Scientist: The starting design is a 65-residue minibinder: SLREYFRELLEDFSAAELEQILENAEDNPEFFIQLLAQANPDGEDPEEAFEEFAEALEEFIKEEQ

Its target is a Paenibacillus tail fiber protein, possibly just one domain of it: MPNFDVFGNINSPVVTEGIGGNGIRSGVLYYANTNPQNTSGSTSFLALQLSNPTTAVRQARIVRVFGGAFTNTILHYIRNGTLNGGVTLNAYNGNFSYPDISQMIPTFIATNSGNPVTGGVTLASFIQVGGPVTNEVDGRVMLSPGDRFIVLLQNAVAGNNIQSIAINWIEK

Modelled complex:
Amino acid sequence: MPNFDVFGNINSPVVTEGIGGNGIRSGVLYYANTNPQNTSGSTSFLALQLSNPTTAVRQARIVRVFGGAFTNTILHYIRNGTLNGGVTLNAYNGNFSYPDISQMIPTFIATNSGNPVTGGVTLASFIQVGGPVTNEVDGRVMLSPGDRFIVLLQNAVAGNNIQSIAINWIEK
Amino acid sequence: SLREYFRELLEDFSAAELEQILENAEDNPEFFIQLLAQANPDGEDPEEAFEEFAEALEEFIKEEQ
Repeated sequence: MPNFDVFGNINSPVVTEGIGGNGIRSGVLYYANTNPQNTSGSTSFLALQLSNPTTAVRQARIVRVFGGAFTNTILHYIRNGTLNGGVTLNAYNGNFSYPDISQMIPTFIATNSGNPVTGGVTLASFIQVGGPVTNEVDGRVMLSPGDRFIVLLQNAVAGNNIQSIAINWIEK
Repeated sequence: SLREYFRELLEDFSAAELEQILENAEDNPEFFIQLLAQANPDGEDPEEAFEEFAEALEEFIKEEQ
């Protein structure tokens, strides 16, 4: 699936798909977040995965990654890795005009026992010195049914590091 | 206590690392206030918790020197 149109859609108004449908369709903006999680030690990680299940009929375009840490961490974006374990989060609808339910499955894990992600392709890695992070993906990552996107914070200190990840995405 | 919680949270850092965390907190107070508030939702006023956090860091930096 080509990803070439996603930047145009990031700045468009969010439009709910349809209860009552009129043939005009636009994306619905969703959010998920891990809340702050304590990770401890140099083999500790916080991961947030967004999964588009094979049974879904929508695509998801990743807009922005938010987060941060008390101190040094390394942020990775991973295409189609496997998140080992974790718990499902709520996907919160950002469009108050109509109720809609996300078809995407956000999952997170915080662990001190090594990297919870296997496989996939690392698309980007960013060294972070602590404080807030906002990183515009700008729709360059699009998930079709069966695709997964993982945001991974790798603690870069030996002690405790409180970290958080949130993402938002548009479903069409 | 909140000071005991911060001592456990911060116990494995050198003085230089604690100084970096304090600098991060001073540069980004709203971020740290929010993180501390969410980490301890039943606790004290988030701004008071942040002030206690900063005071704890200053104390612990002195202890590690």

How does the binder sit?

Colleague: Its second and third helices supply much of the interface. Binder F32, L35 and F53 gather around target F70, while binder F31 lies against target G68, A69, G131 and P132. The first helix and the following loop reach target residues between V157 and I162. All structures and outcomes here are computed, with no experiment behind them.

Scientist: The first step is D12N, in a binder loop, where the aspartate only grazes target G159. Is the binder predicted to bind better with it?

Colleague: No, it is predicted to bind far worse, and it has no reliable placement on the target. The replacement removes a negative charge with little change in size, but so faint a contact doesn't explain the loss.

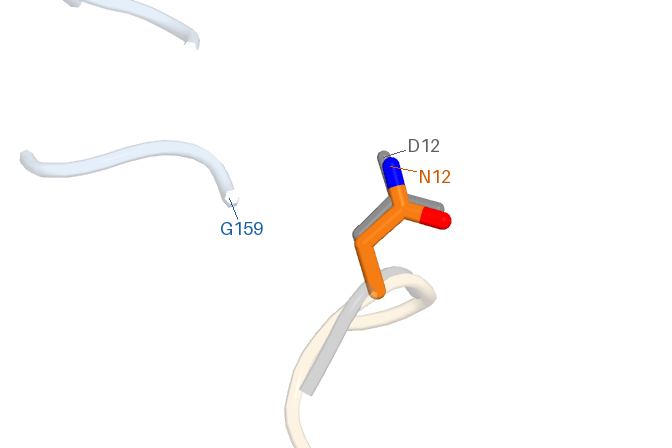
D12N near target G159, overlaid on the earlier pose, with the old side chain gray, the new one orange and target residues blue. Here and below, any dashes link polar atoms that lie close in one sampled model; some don't hold up in repeat predictions, and the text doesn't count them.

Scientist: Would D12N/N28Y be expected to hurt how the starting design sticks? D12 skims target G159, and N28, in the next loop, rests on target P132.

Colleague: Yes, it's predicted to hurt, and the pose is uncertain. The drop is smaller than with D12N alone, suggesting that tyrosine compensates in part. The starting design remains the current lead.

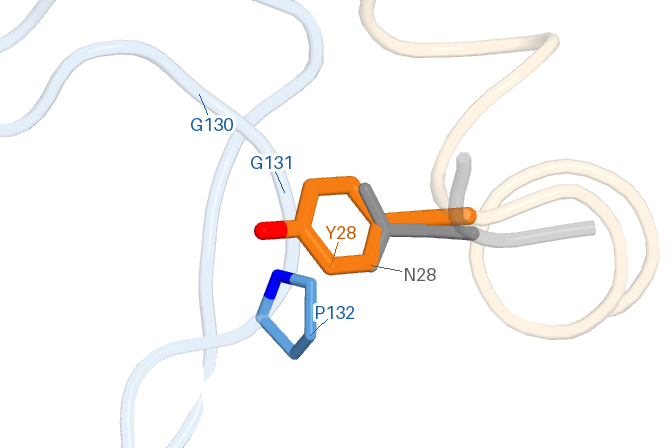
N28Y beside target G130, G131 and P132.

Scientist: Next is F13Y/F31V/L35Y. Loop residue F13 touches target V157, G159 and N160, F31 covers the target patch around G68 and P132, and L35 meets target P36 and F70. Does this lose or gain modelled affinity?

Colleague: It loses a great deal of predicted affinity, and no dependable pose emerges. Valine may leave the ring's patch uncovered, or the tyrosines may crowd their neighbors, but their effects can't be separated.

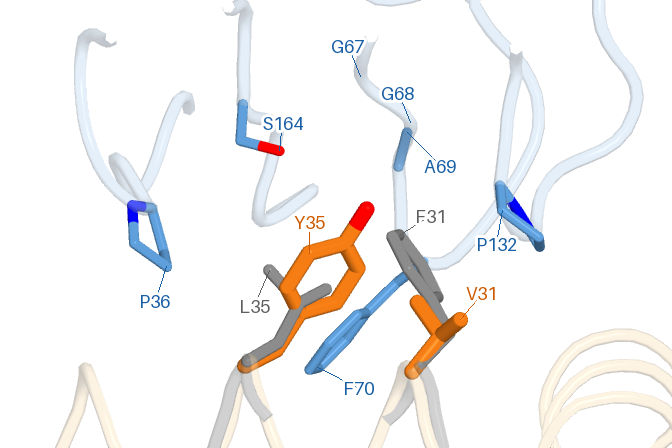
L35Y and F31V on the earlier pose, with target residues including P36, G68, F70 and P132.

Scientist: Is predicted binding better with I21M/F31M? I21, in the second helix, leans on target T71, and F31 spans target G68, A69, G131 and P132.

Colleague: No, the prediction is far worse, with the binder's position unresolved. Both variants lacking F31 fare badly, so a flat ring may suit this glycine-rich surface, where the backbone lies exposed. Neither changes F31 alone, though.

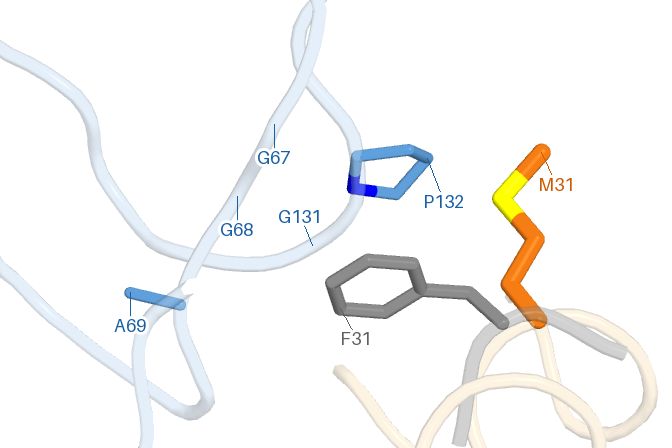
F31M on the earlier pose, against target G67, G68, A69, G131 and P132.

Scientist: Would N28Y/E55A hurt? N28 touches target P132, while E55, in the fourth helix, has no lasting target contact.

Colleague: No, it's predicted to help, actually, and this becomes the current lead. Binder Y28 reaches target G131 as well as P132, and binder A55 stays out of the interface. Aromatic rings lie well against proline and glycine, making tyrosine the likelier contributor, although removing the glutamate's charge could also matter.

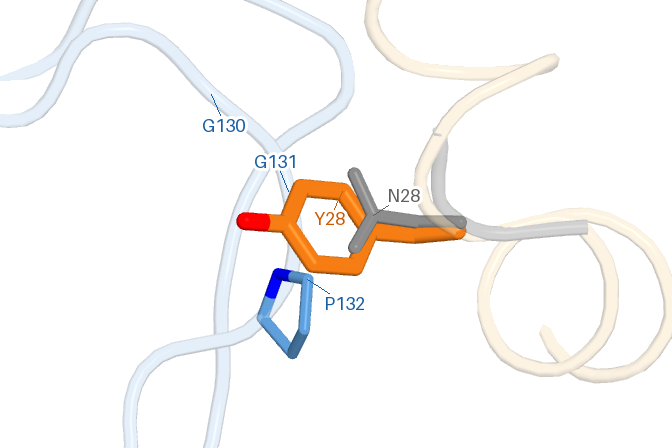
N28Y with target G130, G131 and P132.

Scientist: D42E lengthens a loop side chain that has no regular partner on the target. Is computed affinity lost or gained relative to the current lead?

Colleague: Neither, as modelled. Glutamate keeps the charge and finds no partner either, so the target probably sees little difference. It isn't kept.

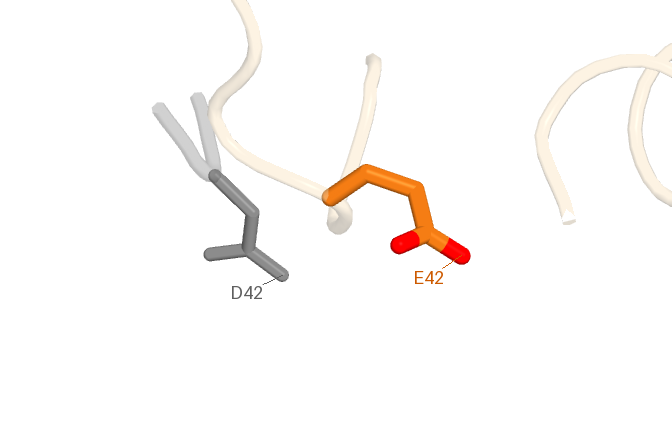
D42E, with no target residue near enough to show.

Scientist: Is it expected to bind better with D12P/N24D/L35K? D12 brushes target G159, and L35 sits against target P36 and F70. N24, in the second helix, touches target G130 and hydrogen-bonds to the backbone of target F70 and V129.

Colleague: No, computed binding is far worse, with no trustworthy pose. Aspartate lacks asparagine's hydrogen-bond donor, lysine brings charge to a nonpolar patch, and proline restricts the loop. Any of these could be responsible.

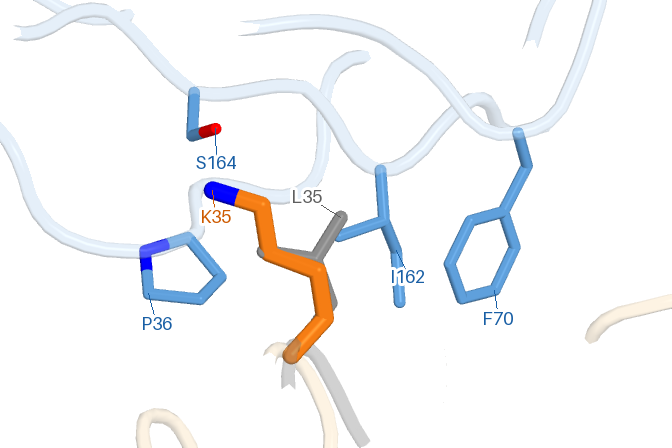
L35K on the earlier pose, among target P36, F70, I162 and S164.

Scientist: Would D12N/E26R weaken the modelled hold? D12 has that faint contact with target G159, and E26, in the second helix, makes no sustained contact.

Colleague: Yes, it's predicted to hurt badly, and the binder can't be placed with confidence. Both replacements make it less negative, but the contacts offer no explanation. The current lead stands.

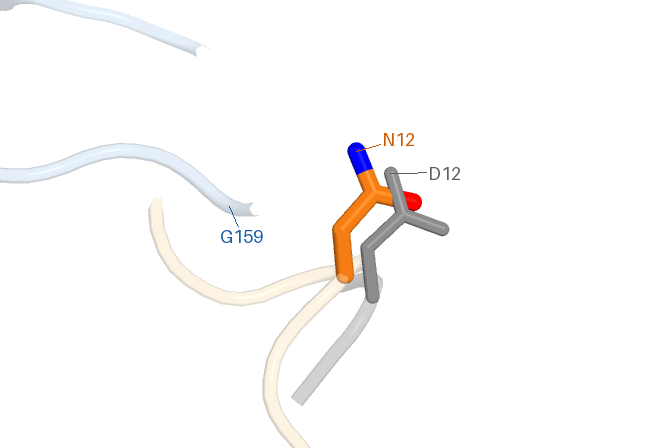
D12N on the earlier pose, beside target G159.

Scientist: Consider F13V/L35M/A39M. F13 lies on target V157, G159 and N160. In the third helix, L35 meets target P36 and F70, and A39 scarcely reaches target P36 and I162. Is affinity expected to fall or rise?

Colleague: Predicted affinity rises, and all three carry forward. Binder M35 keeps leucine's partners and adds target I162 and S164, while binder M39 settles against target P36 and I162. Long, flexible methionines plausibly fill this largely nonpolar surface better, though no replacement is isolated.

Binder V13 retains only target N160, and other contacts shift. Binder E17 gains target V157 and a hydrogen bond to the backbone of target A158, and binder I21 gains target F70. Binder E8 loses its backbone bond to target N160, L9 stops nestling against that residue, and N24 loses its bond to target V129.

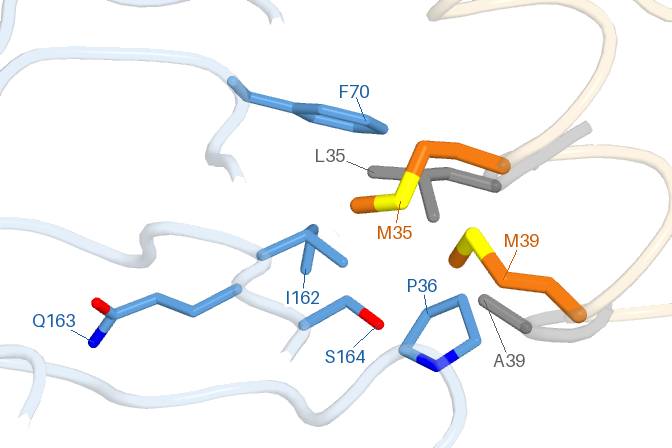
L35M and A39M with target P36, F70, I162, Q163 and S164.

Scientist: Does Q38V improve computed binding? That glutamine, also in the third helix, rests against target P36.

Colleague: No, it's predicted to be about the same. Valine touches target N35 as well as P36, so apparently either side chain serves here, and an added contact needn't bring a gain. Binder Q38 stays.

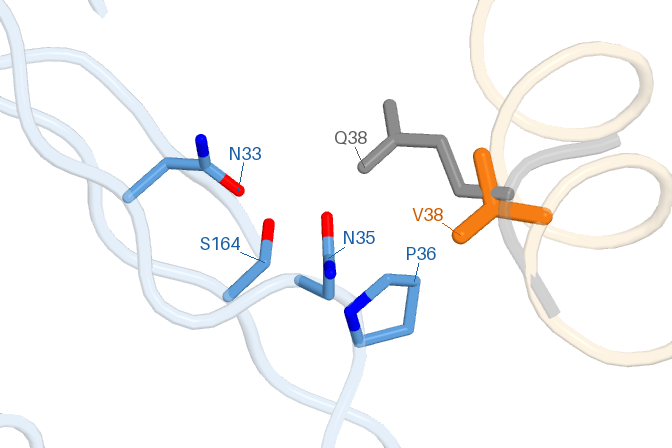
Q38V near target N33, N35, P36 and S164.

Scientist: Would E17D hurt? From the second helix, E17 touches target V157 and hydrogen-bonds to the backbone of target A158 and G159.

Colleague: No, it's expected to help, and it joins the current lead. The shorter aspartate keeps target V157 but gives up those hydrogen bonds, while binder N24 regains its bond to the backbone of target V129. Perhaps the shorter reach lets the helix seat more comfortably.

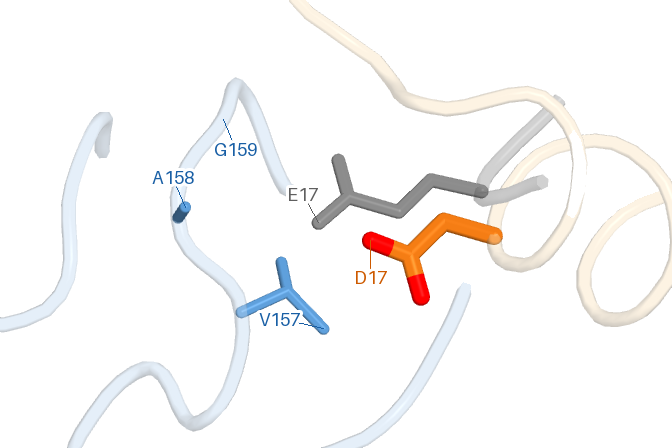
E17D beside target V157, A158 and G159.

Scientist: G43V replaces a loop glycine that doesn't consistently meet the target. Is it expected to cost affinity or add any?

Colleague: The prediction shows neither gain nor loss. Valine doesn't engage the target either, and the loop seems to tolerate the bulk. Glycine is retained.

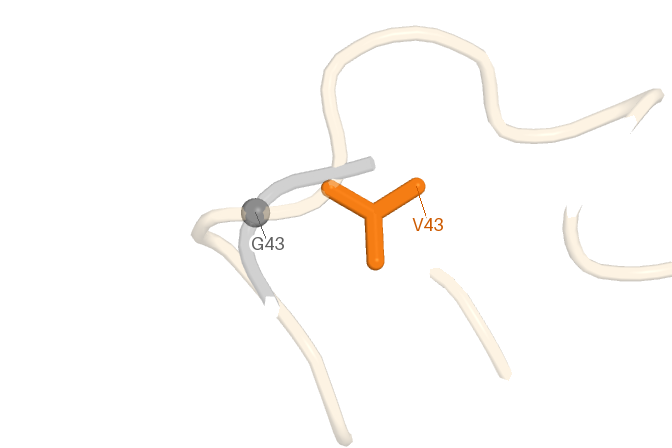
G43V, with no target residue within drawing range.

Scientist: Does the binder do better with D12N/E19Q/D27R? D12 just reaches target G159, while E19 and D27, in the second helix, have no stable target contacts.

Colleague: Yes, predicted binding is better, making this the current lead. Binder N12 still only grazes target G159, and binder Q19 and R27 remain unengaged, so contacts don't explain the gain. Reducing this acidic binder's negative charge might help, yet D12N/E26R also reduces it and fares badly. The effect of D12N seems to depend on the surrounding sequence.

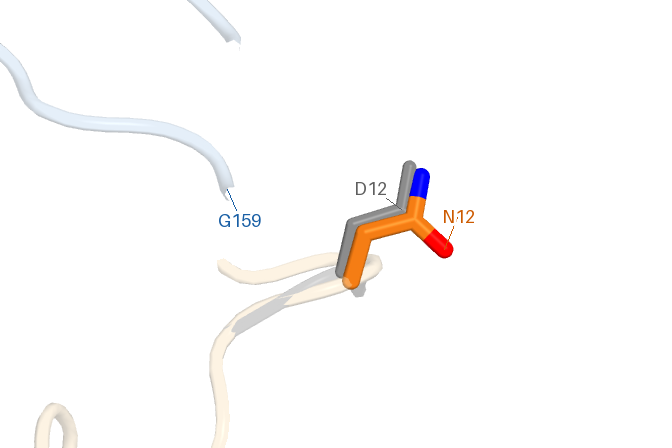
D12N next to target G159.

Scientist: Would I21L/N24S be expected to hurt how it sticks? I21 touches target F70 and T71, and N24 meets target G130 while bonding to the backbone of target F70 and V129.

Colleague: Yes, the predicted loss is large, so neither is kept. Leucine has the same partners as isoleucine. Serine touches target G130 and bonds to its backbone, but the bonds to target F70 and V129 vanish. It is probably too short to bridge them, though leucine's different shape may contribute.

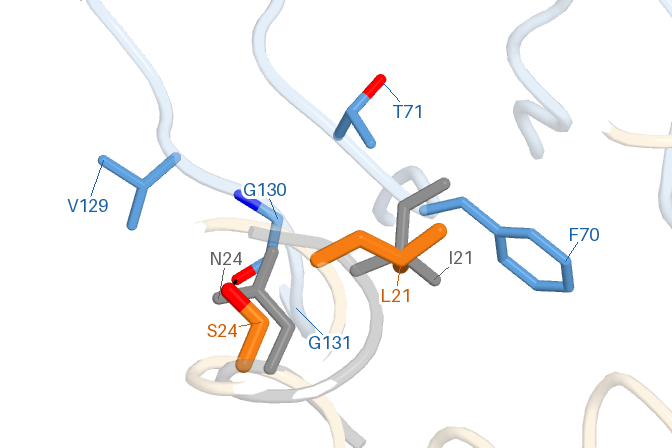
N24S and I21L with target F70, T71, V129, G130 and G131.

Scientist: I21F/N24Y/F31N changes that same pair around target F70, plus the ring over target G68, A69, G131 and P132. Does it lose or gain modelled affinity?

Colleague: It loses heavily in the prediction, leaving no convincing pose. Bulky rings may crowd the second helix away from the target, and a small polar asparagine probably can't cover the phenylalanine's patch.

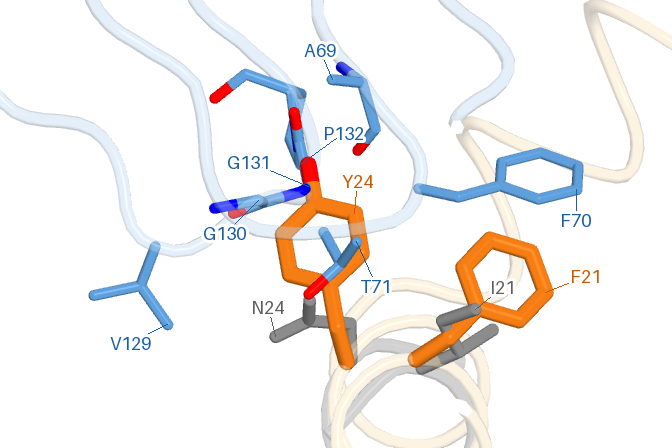
N24Y and I21F on the earlier pose, with target residues including F70, T71, V129 and G130.

Scientist: Is predicted binding better with E26R/P46I? Neither E26, in the second helix, nor P46, in the fourth, keeps contact with the target.

Colleague: No, it's modelled as about the same. Neither new side chain forms a persistent contact, which probably accounts for that, and neither is carried forward.

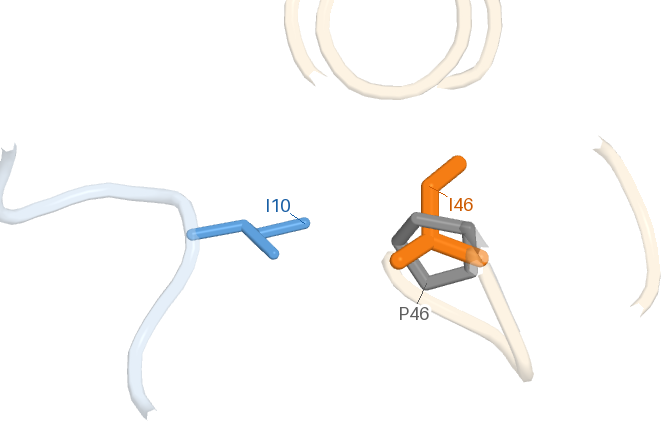
P46I with target I10, showing the old binder overlaid on the new pose.

Scientist: Which design comes out best overall?

Colleague: The one carrying D12N/F13V/E17D/E19Q/D27R/N28Y/L35M/A39M/E55A. It is predicted to bind far better than the start, with a confidently modelled interface. Its sequence is: SLREYFRELLENVSAADLQQILENAERYPEFFIQMLAQMNPDGEDPEEAFEEFAAALEEFIKEEQ

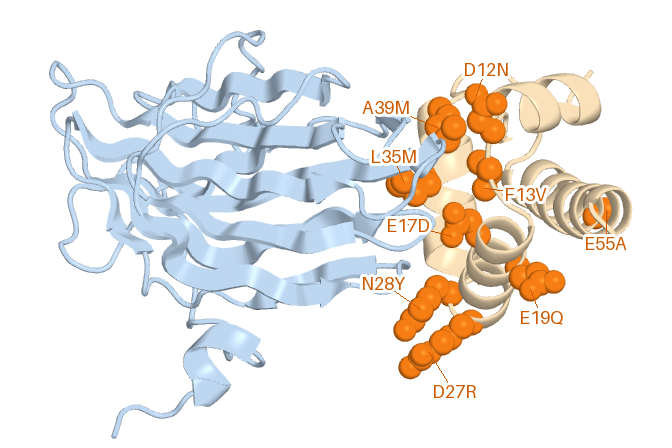
The final complex, with the target pale blue, the binder pale orange and side chains that differ from the start as orange spheres.

Scientist: What does this target want from a binder?

Colleague: The predictions favor nonpolar cover for target F70, supplied by binder I21, F32, M35 and F53, with the flexible M35 and M39 extending over target P36 and I162. They favor aromatic rings at binder positions 28 and 31 against target G131 and P132, and asparagine at 24 bridging the backbone of target F70 and V129. Beside target V157, binder position 17 does better with aspartate than glutamate, while binder L9 and V13 hold target N160.

They disfavor variants that replace binder N24 or F31, or put lysine or tyrosine at 35, although all that evidence comes from combined replacements. Binder position 12 calls for caution despite its slight contact, while the replacements tried at 38, 42, 43 and 46 make little predicted difference.